Designing a minibinder for ribosomal silencing factor RsfS

Target, RsfS from Bacillota: MTLKEVIIAAIEEKKGANLTVCDFENQGYIVDAYLIADAPSIRQVAAIVDQIEESVKKAGYTIYRIEGGKESRWILVDCGDVVAHIFQTEERSVYQLERLWADACKQK

Starting binder: NEEVDRLERLLEKIANDDPDFREAISAVFEAIKMFRAVEENLEDEIDEEAVRFLQATIRVAAEKIIKKYEKKRQ

In silico complex, binder last:
């Protein structure tokens, strides 16, 4: 399984919602993909991130950094060639950030 | 913000030197614009968390661009 596929499966296993895949593999961008998902509570956000971390390590990939913690409404998981953003479903910041990256994907 | 300002200047230099990075850098500049808009209009703890998250997002993206730029120049 590719790194992107491993992370998508982890998000889906923990019932992440509104999964958006910004795939840059054909364009030589800074990463191969951005993955964006949300969940209704900070506990579920943390659970999704824990699953990503476990699954990525099990598949033999590296976690480079995680920004945010168990009480964060937004967590960034840097897996190298794929970066995941997991949000609580609060609307203000999620809509702005999601639109930013979705627009970049659409341009390609 | 000193970090964001420094990263913006470095990214401007890269974009001027190598047009292949302009599209990726433009996306980071949009994130910087959003960061500054939120930072100037802080209203509560949620906005403060958004500012910290946006700064981290900008930093991660900029670092990856810088690493690719340096590798390409080898």
């Amino acid at each position: 399984m590719t790194l992107k596929e491993v992370i998508i499966a982890a998000i889906e296993e923990k019932k992440g919602a509104n999964l958006t895949v910004c795939d840059f593999e054909n364009q030589g961008y800074i990463v191969d993909a951005y993955l964006i998902a949300d969940a209704p509570s900070i506990r579920q956000v943390a659970a999704i991130v824990d699953q990503i971390e476990e699954s990525v390590k099990k598949a033999g990939y590296t976690i480079y950094r995680i920004e945010g913690g168990k009480e964060s409404r937004w967590i960034l998981v840097d897996c190298g060639d794929v970066v995941a953003h997991i949000f609580q479903t609060e609307e203000r910041s999620v809509y702005q950030l999601e639109r930013l990256w979705a627009d970049a994907c659409k341009q390609k | 913000n000193e970090e964001v300002d420094r990263l913006e200047r470095l990214l401007e230099k890269i974009a001027n030197d190598d047009p292949d990075f302009r599209e990726a850098i433009s996306a980071v500049f949009e994130a910087i614009k959003m960061f500054r808009a939120v930072e100037e209009n802080l209203e509560d703890e949620i906005d403060e968390e958004a500012v910290r998250f946006l700064q981290a997002t900008i930093r991660v993206a900029a670092e990856k661009i810088i690493k690719k730029y340096e590798k390409k120049r080898q």

All structures and changes in binding described here are computed, not measured.

1. Q: A colleague expects A24R, V38A, A56L and T57V to weaken binding relative to the template, meaning the best binder so far, here the starting one. Do the predictions agree?

A: Yes, predicted binding is weaker. In the template, binder A24 on helix 2 rests against target I30, and binder A56 on helix 3 against target E67. Binder T57 only grazes the target, and V38 makes no steady contact. Larger side chains may crowd the two alanine sites, but the design cannot be placed reliably on the target, and no single replacement can be blamed. The template stays.

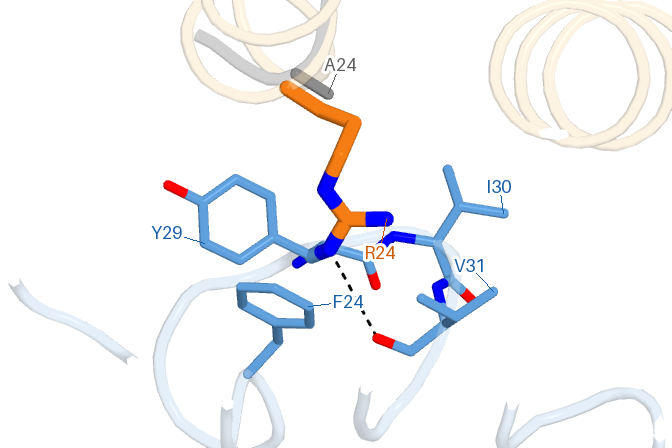
A24R near target F24, Y29, I30 and V31, with the old side chain gray, the new one orange and target residues blue. In every panel, a dashed line is a polar contact in that particular model; the text follows the consensus of the predictions, so the two can differ.

2. Q: Is binding impaired by A31I, M34L, I46G and V60I together?

A: Yes, it is predicted to be impaired, and none is kept. In the template, binder A31 brushes target L100, while binder M34 meets target L97, binder I46 meets target R73, and binder V60 lies against target R65 and L76. The new contacts are uncertain. Glycine could loosen helix 3, or the reshaped hydrophobic side chains could fit less well.

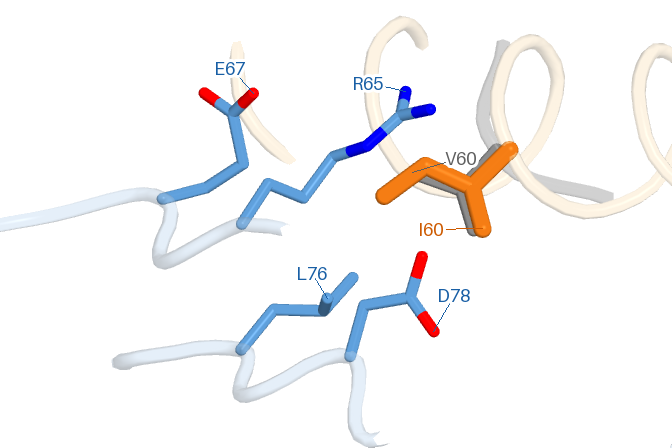
V60I beside target R65, E67, L76 and D78.

3. Q: Relative to the template, would E63V be expected to raise or lower binding?

A: Lower it, most likely. Binder E63, on helix 3, forms a salt bridge with target R65, which uncharged valine cannot do. No dependable bound structure emerges, but losing this charge pair is a reasonable explanation. E63 stays.

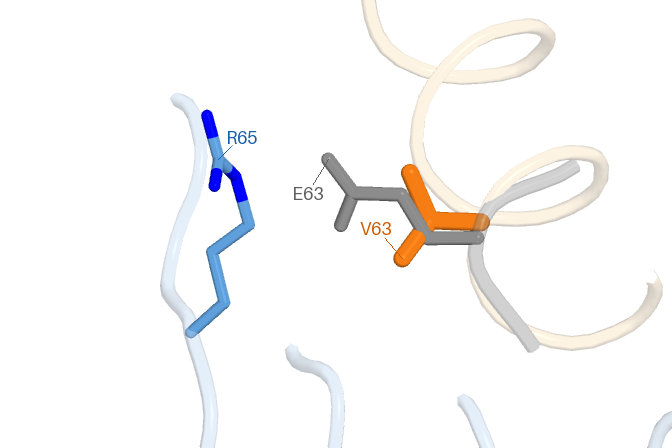
E63V beside target R65.

4. Q: Could you assess whether E23G, A50V, E63R and K64G make this a better or a worse binder?

A: A far worse binder, by prediction. Template K64, on helix 3, lies against target I30 and V31, forms a salt bridge with D78 and hydrogen-bonds to the backbone of G80. Glycine has no side chain to do any of this, and E63R would set a positive charge against target R65. Binder A50 touches target W74, while binder E23 has no steady partner. The design's placement is unresolved, so losing both salt bridges is only a plausible cause. The template is unchanged.

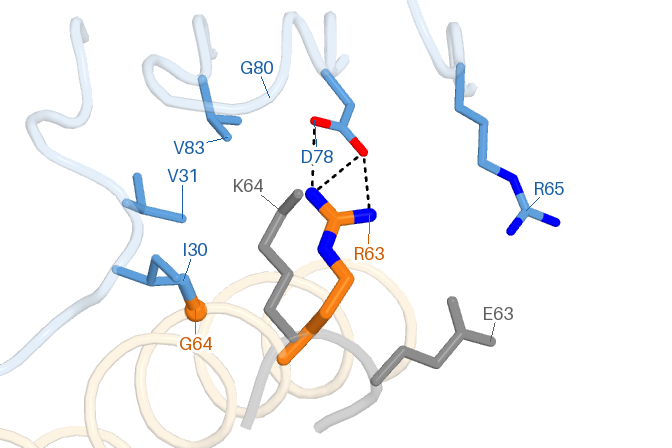
K64G and E63R with target I30, V31, R65, D78, G80 and V83.

5. Q: Is the design with E23N, A27V, D47W and K64Y going to bind the target worse?

A: Yes, far worse in the model, and it is set aside. In the template, binder E23 and D47 lack steady contacts, and A27 only skims target L100. Suspicion therefore falls on K64Y, since tyrosine cannot supply the charge that pairs with target D78. With several replacements and no trustworthy picture of the complex, this remains an inference.

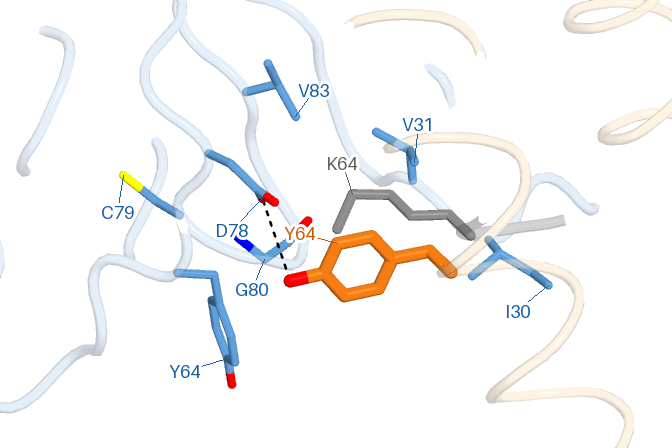
K64Y with target I30, V31, D78 and G80 among the surrounding residues.

6. Q: Up, down or flat: binding after A31L?

A: Flat, as computed. On helix 2, leucine settles against target L100, which alanine hardly reaches. Meanwhile binder A50 loses target W74, and binder F53 loses target H85. The gain and the losses may offset each other, and A31 stays.

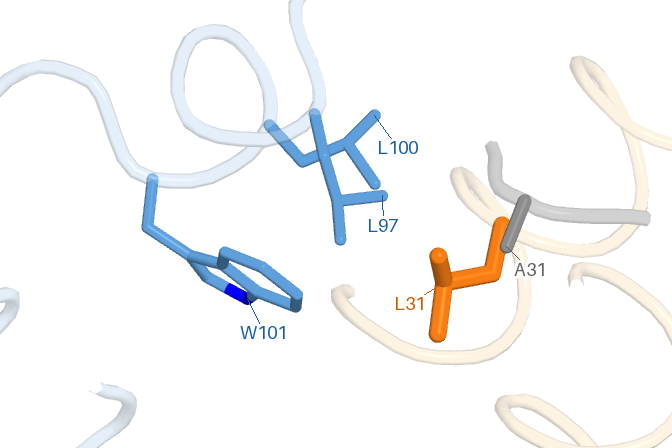
A31L beside target L97, L100 and W101.

7. Q: Is it true, as a colleague thinks, that the I46L design binds more poorly than the template?

A: No, predicted binding is comparable. Either isomer at this helix 3 position leans on target R73, suggesting that the branching matters little. Binder T57 gains contact with target H85, while binder A50 parts from target W74. The replacement is not adopted.

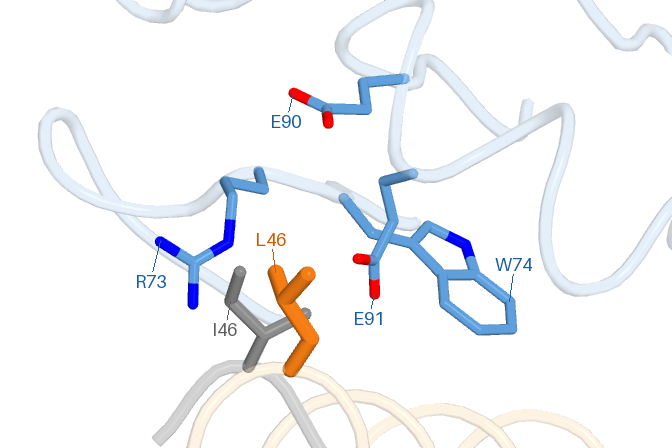
I46L near target R73, W74, E90 and E91.

8. Q: Is binding impaired by E30R?

A: No, it is predicted to be preserved. Glutamate on helix 2 scarcely meets target L100, whereas the longer arginine lies against it. Binder F53 trades target H85, F87 and L97 for E67 and G68, and binder L54 picks up target W74. The rearrangement brings no clear advantage, so E30 stays.

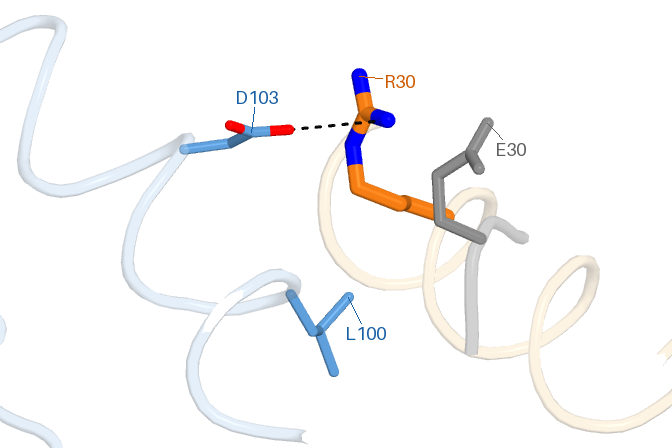
E30R near target L100 and D103.

9. Q: Would A24S, E43N, F53P and A56F be expected to raise or lower binding?

A: Lower it, most likely, so the template stands. Binder F53 sits against target W74, L76, H85, F87 and L97. Proline would give up much of that surface and, lacking a backbone amide hydrogen, could distort helix 3. The binder alanines facing target I30 and E67 also change, as does E43, a loop residue with no steady contact. The model settles on no clear arrangement, and these effects cannot be separated.

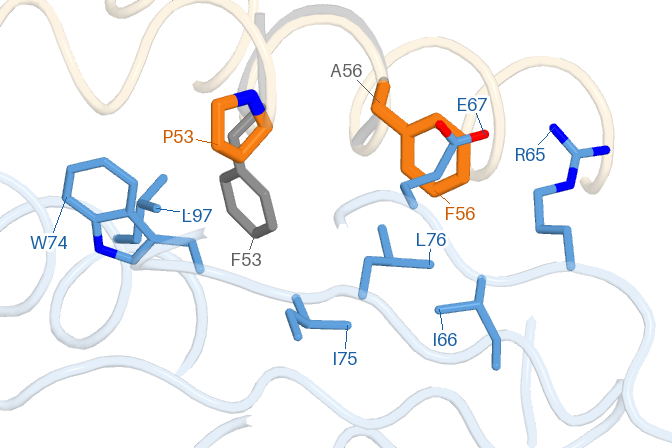
F53P and A56F, overlaid on the template's pose, with target residues including E67, W74, L76 and L97.

10. Q: Does K64N turn the template into a better or a worse binder?

A: A worse binder, the prediction says, and K64 is retained. This replacement isolates position 64. Although the new geometry is uncertain, short, neutral asparagine probably cannot match lysine, whose hydrocarbon stretch suits target I30 and V31 and whose charged tip suits D78 and the G80 backbone.

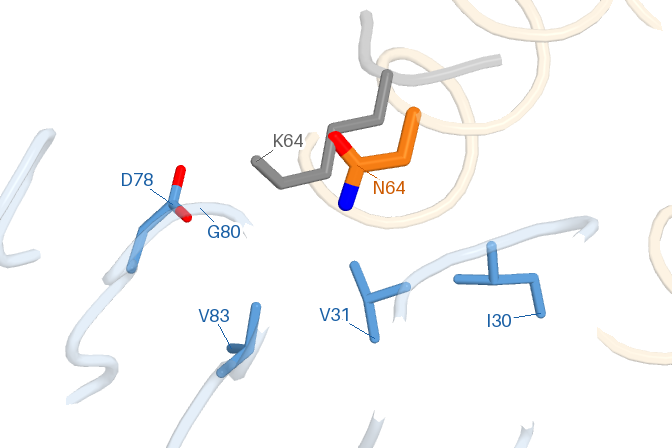
K64N with target I30, V31, D78, G80 and V83.

11. Q: Is the L54G design going to bind the target worse?

A: No, it is expected to bind about equally. Binder L54, on helix 3, touches target L97, while glycine has no steady contact. Binder E49 also loses its salt bridge with target R73, and binder A50 its contact with target W74. These interactions seem to contribute little here. With nothing gained, L54 stays.

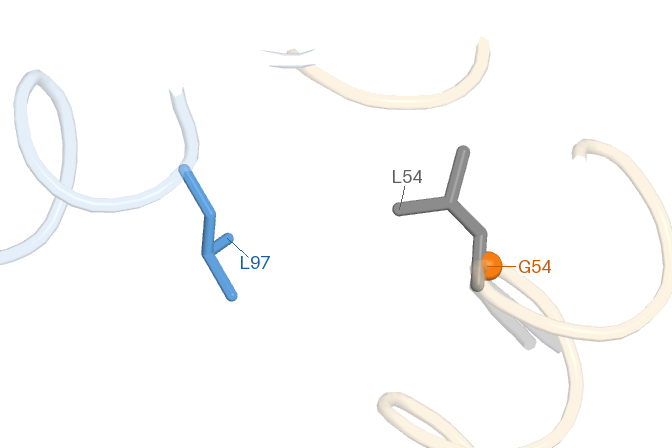
L54G beside target L97.

12. Q: Up, down or flat: binding after E30L, F53L, K64F and K68L?

A: Down, by a large predicted margin. Binder E30 only brushes target L100, but F53 covers the patch around target W74 and L76, binder K64 pairs with target D78, and binder K68 rests on target Y29. No reliable complex shows what takes their place. Shrinking residue 53 and removing the charge at 64 may both hurt, and the added hydrophobicity apparently does not compensate. None is kept.

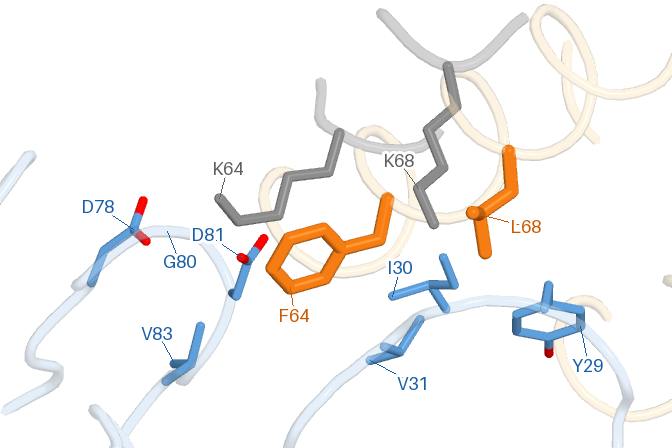
K64F and K68L with target residues including Y29, I30, V31, D78 and G80.

13. Q: A colleague thinks E49F, A50I, T57I and A61V give poorer binding than the template. Is that so?

A: Yes, modelled binding is far poorer, and the design is dropped. Binder E49 engages target R73 through packing, a salt bridge and a backbone hydrogen bond, and binder A50 meets target W74. Binder T57 lightly touches target L76, H85 and W101, as binder A61 does target I30 and Y34. Every replacement adds bulk to helix 3, so crowding and the loss of E49's polar contacts are both possible causes, though the bound arrangement is undetermined.

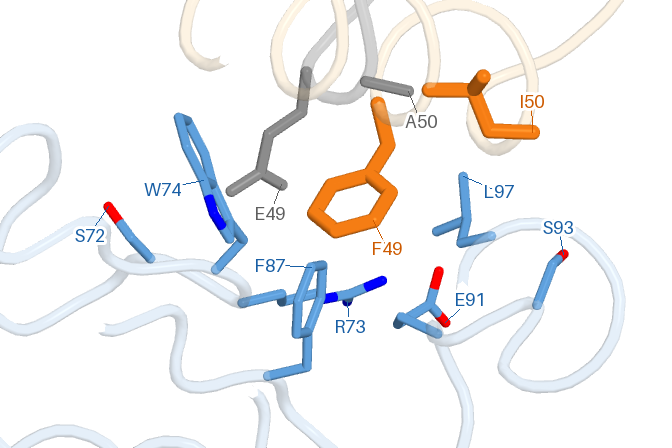
E49F and A50I with target residues including S72, R73, W74 and F87.

14. Q: Is binding impaired by L54F?

A: No, computed binding is preserved. Phenylalanine gives up leucine's contact with target L97 and only grazes Y95 and L100. Binder A50 and F53 lose target W74 and H85, respectively. Since both glycine and phenylalanine are tolerated, position 54 appears undemanding. The template keeps leucine.

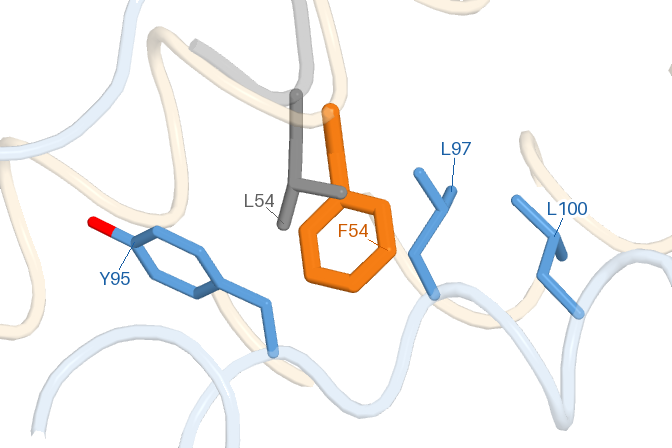
L54F near target Y95, L97 and L100.

15. Q: Relative to the template, would F53M be expected to raise or lower binding?

A: Raise it greatly, according to the prediction. Methionine keeps target W74 and L76, leaves H85, F87 and L97, and adds the strand residues E67 and I75. Binder L54 now reaches target W74 and binder T57 reaches target H85, while binder A50 loses W74. A flexible, unbranched chain may follow the target's strands better than a rigid ring, letting helix 3 seat more comfortably. This design becomes the template.

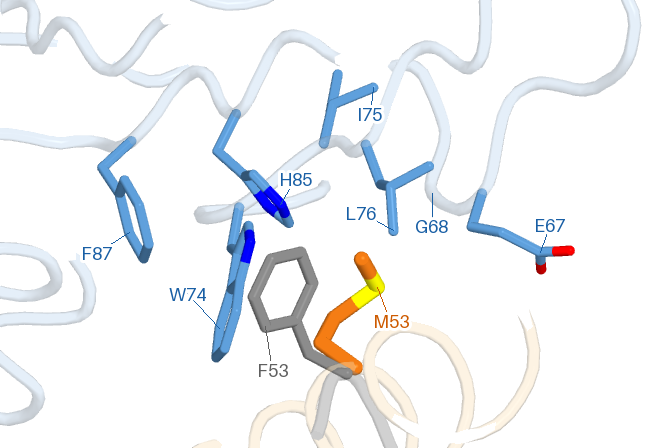
F53M with target E67, G68, W74, I75, L76, H85 and F87.

16. Q: Could you assess whether V60R makes the new template a better or a worse binder?

A: A far worse one, as modelled. Valine on helix 3 sits against target R65 and L76. Arginine instead packs and forms a salt bridge with target D78 and hydrogen-bonds to the G80 backbone. Binder F21, A27 and M34 gain target Y29, W101 and L100, respectively, while binder A24, A31 and K64 lose target Y29, L100 and V31. The new contacts look attractive, but arginine abandons valine's packing and may compete with binder K64 for the same partners. V60 stays.

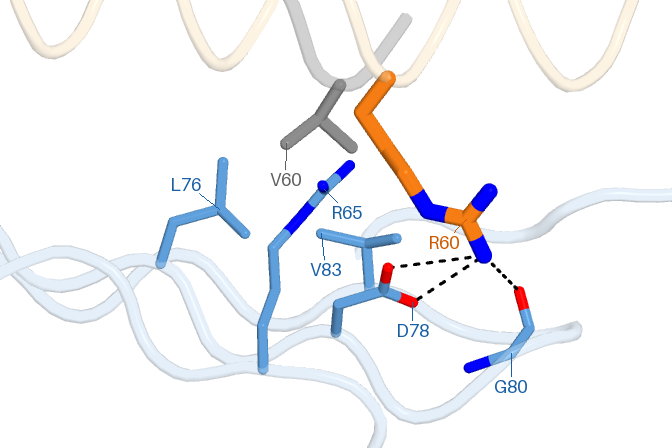
V60R with target R65, L76, D78, G80 and V83.

17. Q: Is the design with F21L, I32M, I46A and M53R going to bind the target worse?

A: No, it is predicted to bind better, and all four replacements enter the template. Binder R53 still lies along target E67 and W74, gives up I75 and L76, and hydrogen-bonds to S72 and the backbones of E67 and W74. Arginine is flexible like methionine, but its tip can donate hydrogen bonds. On helix 2, binder L21 newly brushes target I30, and residue 32 still has no steady contact. Binder A46 only skims target R73 and E91, where isoleucine rests on R73. Binder E49 gains a hydrogen bond to the target W74 backbone, and binder K68 loses one to the target Y29 backbone. The new hydrogen bonds may explain the gain, but no replacement is tested alone.

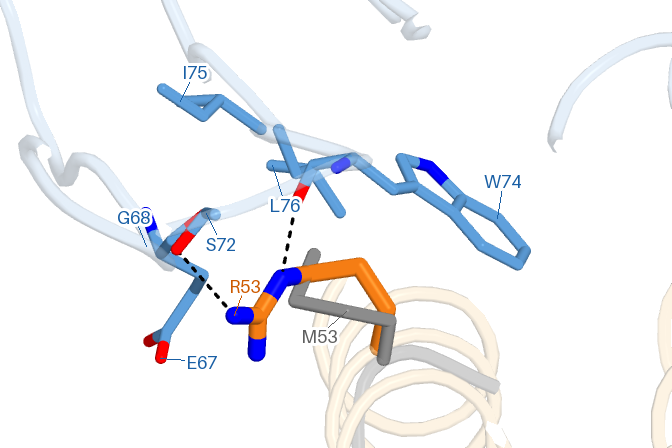
M53R with target E67, G68, S72, W74, I75 and L76.

The best design overall is design 17, which differs from the start by F21L, I32M, I46A and F53R. It is predicted to bind far better than the starting binder, and its interface is modelled with confidence.

Final binder: NEEVDRLERLLEKIANDDPDLREAISAVFEAMKMFRAVEENLEDEADEEAVRRLQATIRVAAEKIIKKYEKKRQ

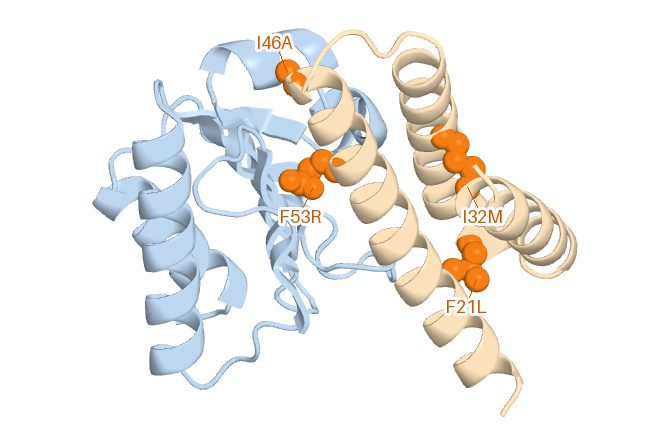
The final complex, with the target pale blue, the binder pale orange and side chains that differ from the start as orange spheres.

For this target, the predictions favor a binder whose helix 3 carries the interface. Position 53 does best with a long, flexible side chain along target E67 and W74: methionine has support on its own, and arginine in combination with other replacements. Position 60 suits a compact valine against target R65 and L76, position 63 a glutamate paired with target R65, and position 64 a lysine that crosses target I30 and V31 to reach D78 and G80. Binder E49 adds hydrogen bonds to the target backbone at R73 and W74, while helix 2 supplies packing against target Y29, I30, Y95 and L100.

Single replacements at binder positions 30, 31, 46 and 54 leave predicted binding about the same. The predictions argue against removing the charge at 63 or 64 and against arginine at 60. Less certainly, since the evidence comes from combined replacements, they also disfavor proline at 53 and enlarging several small interface residues at once.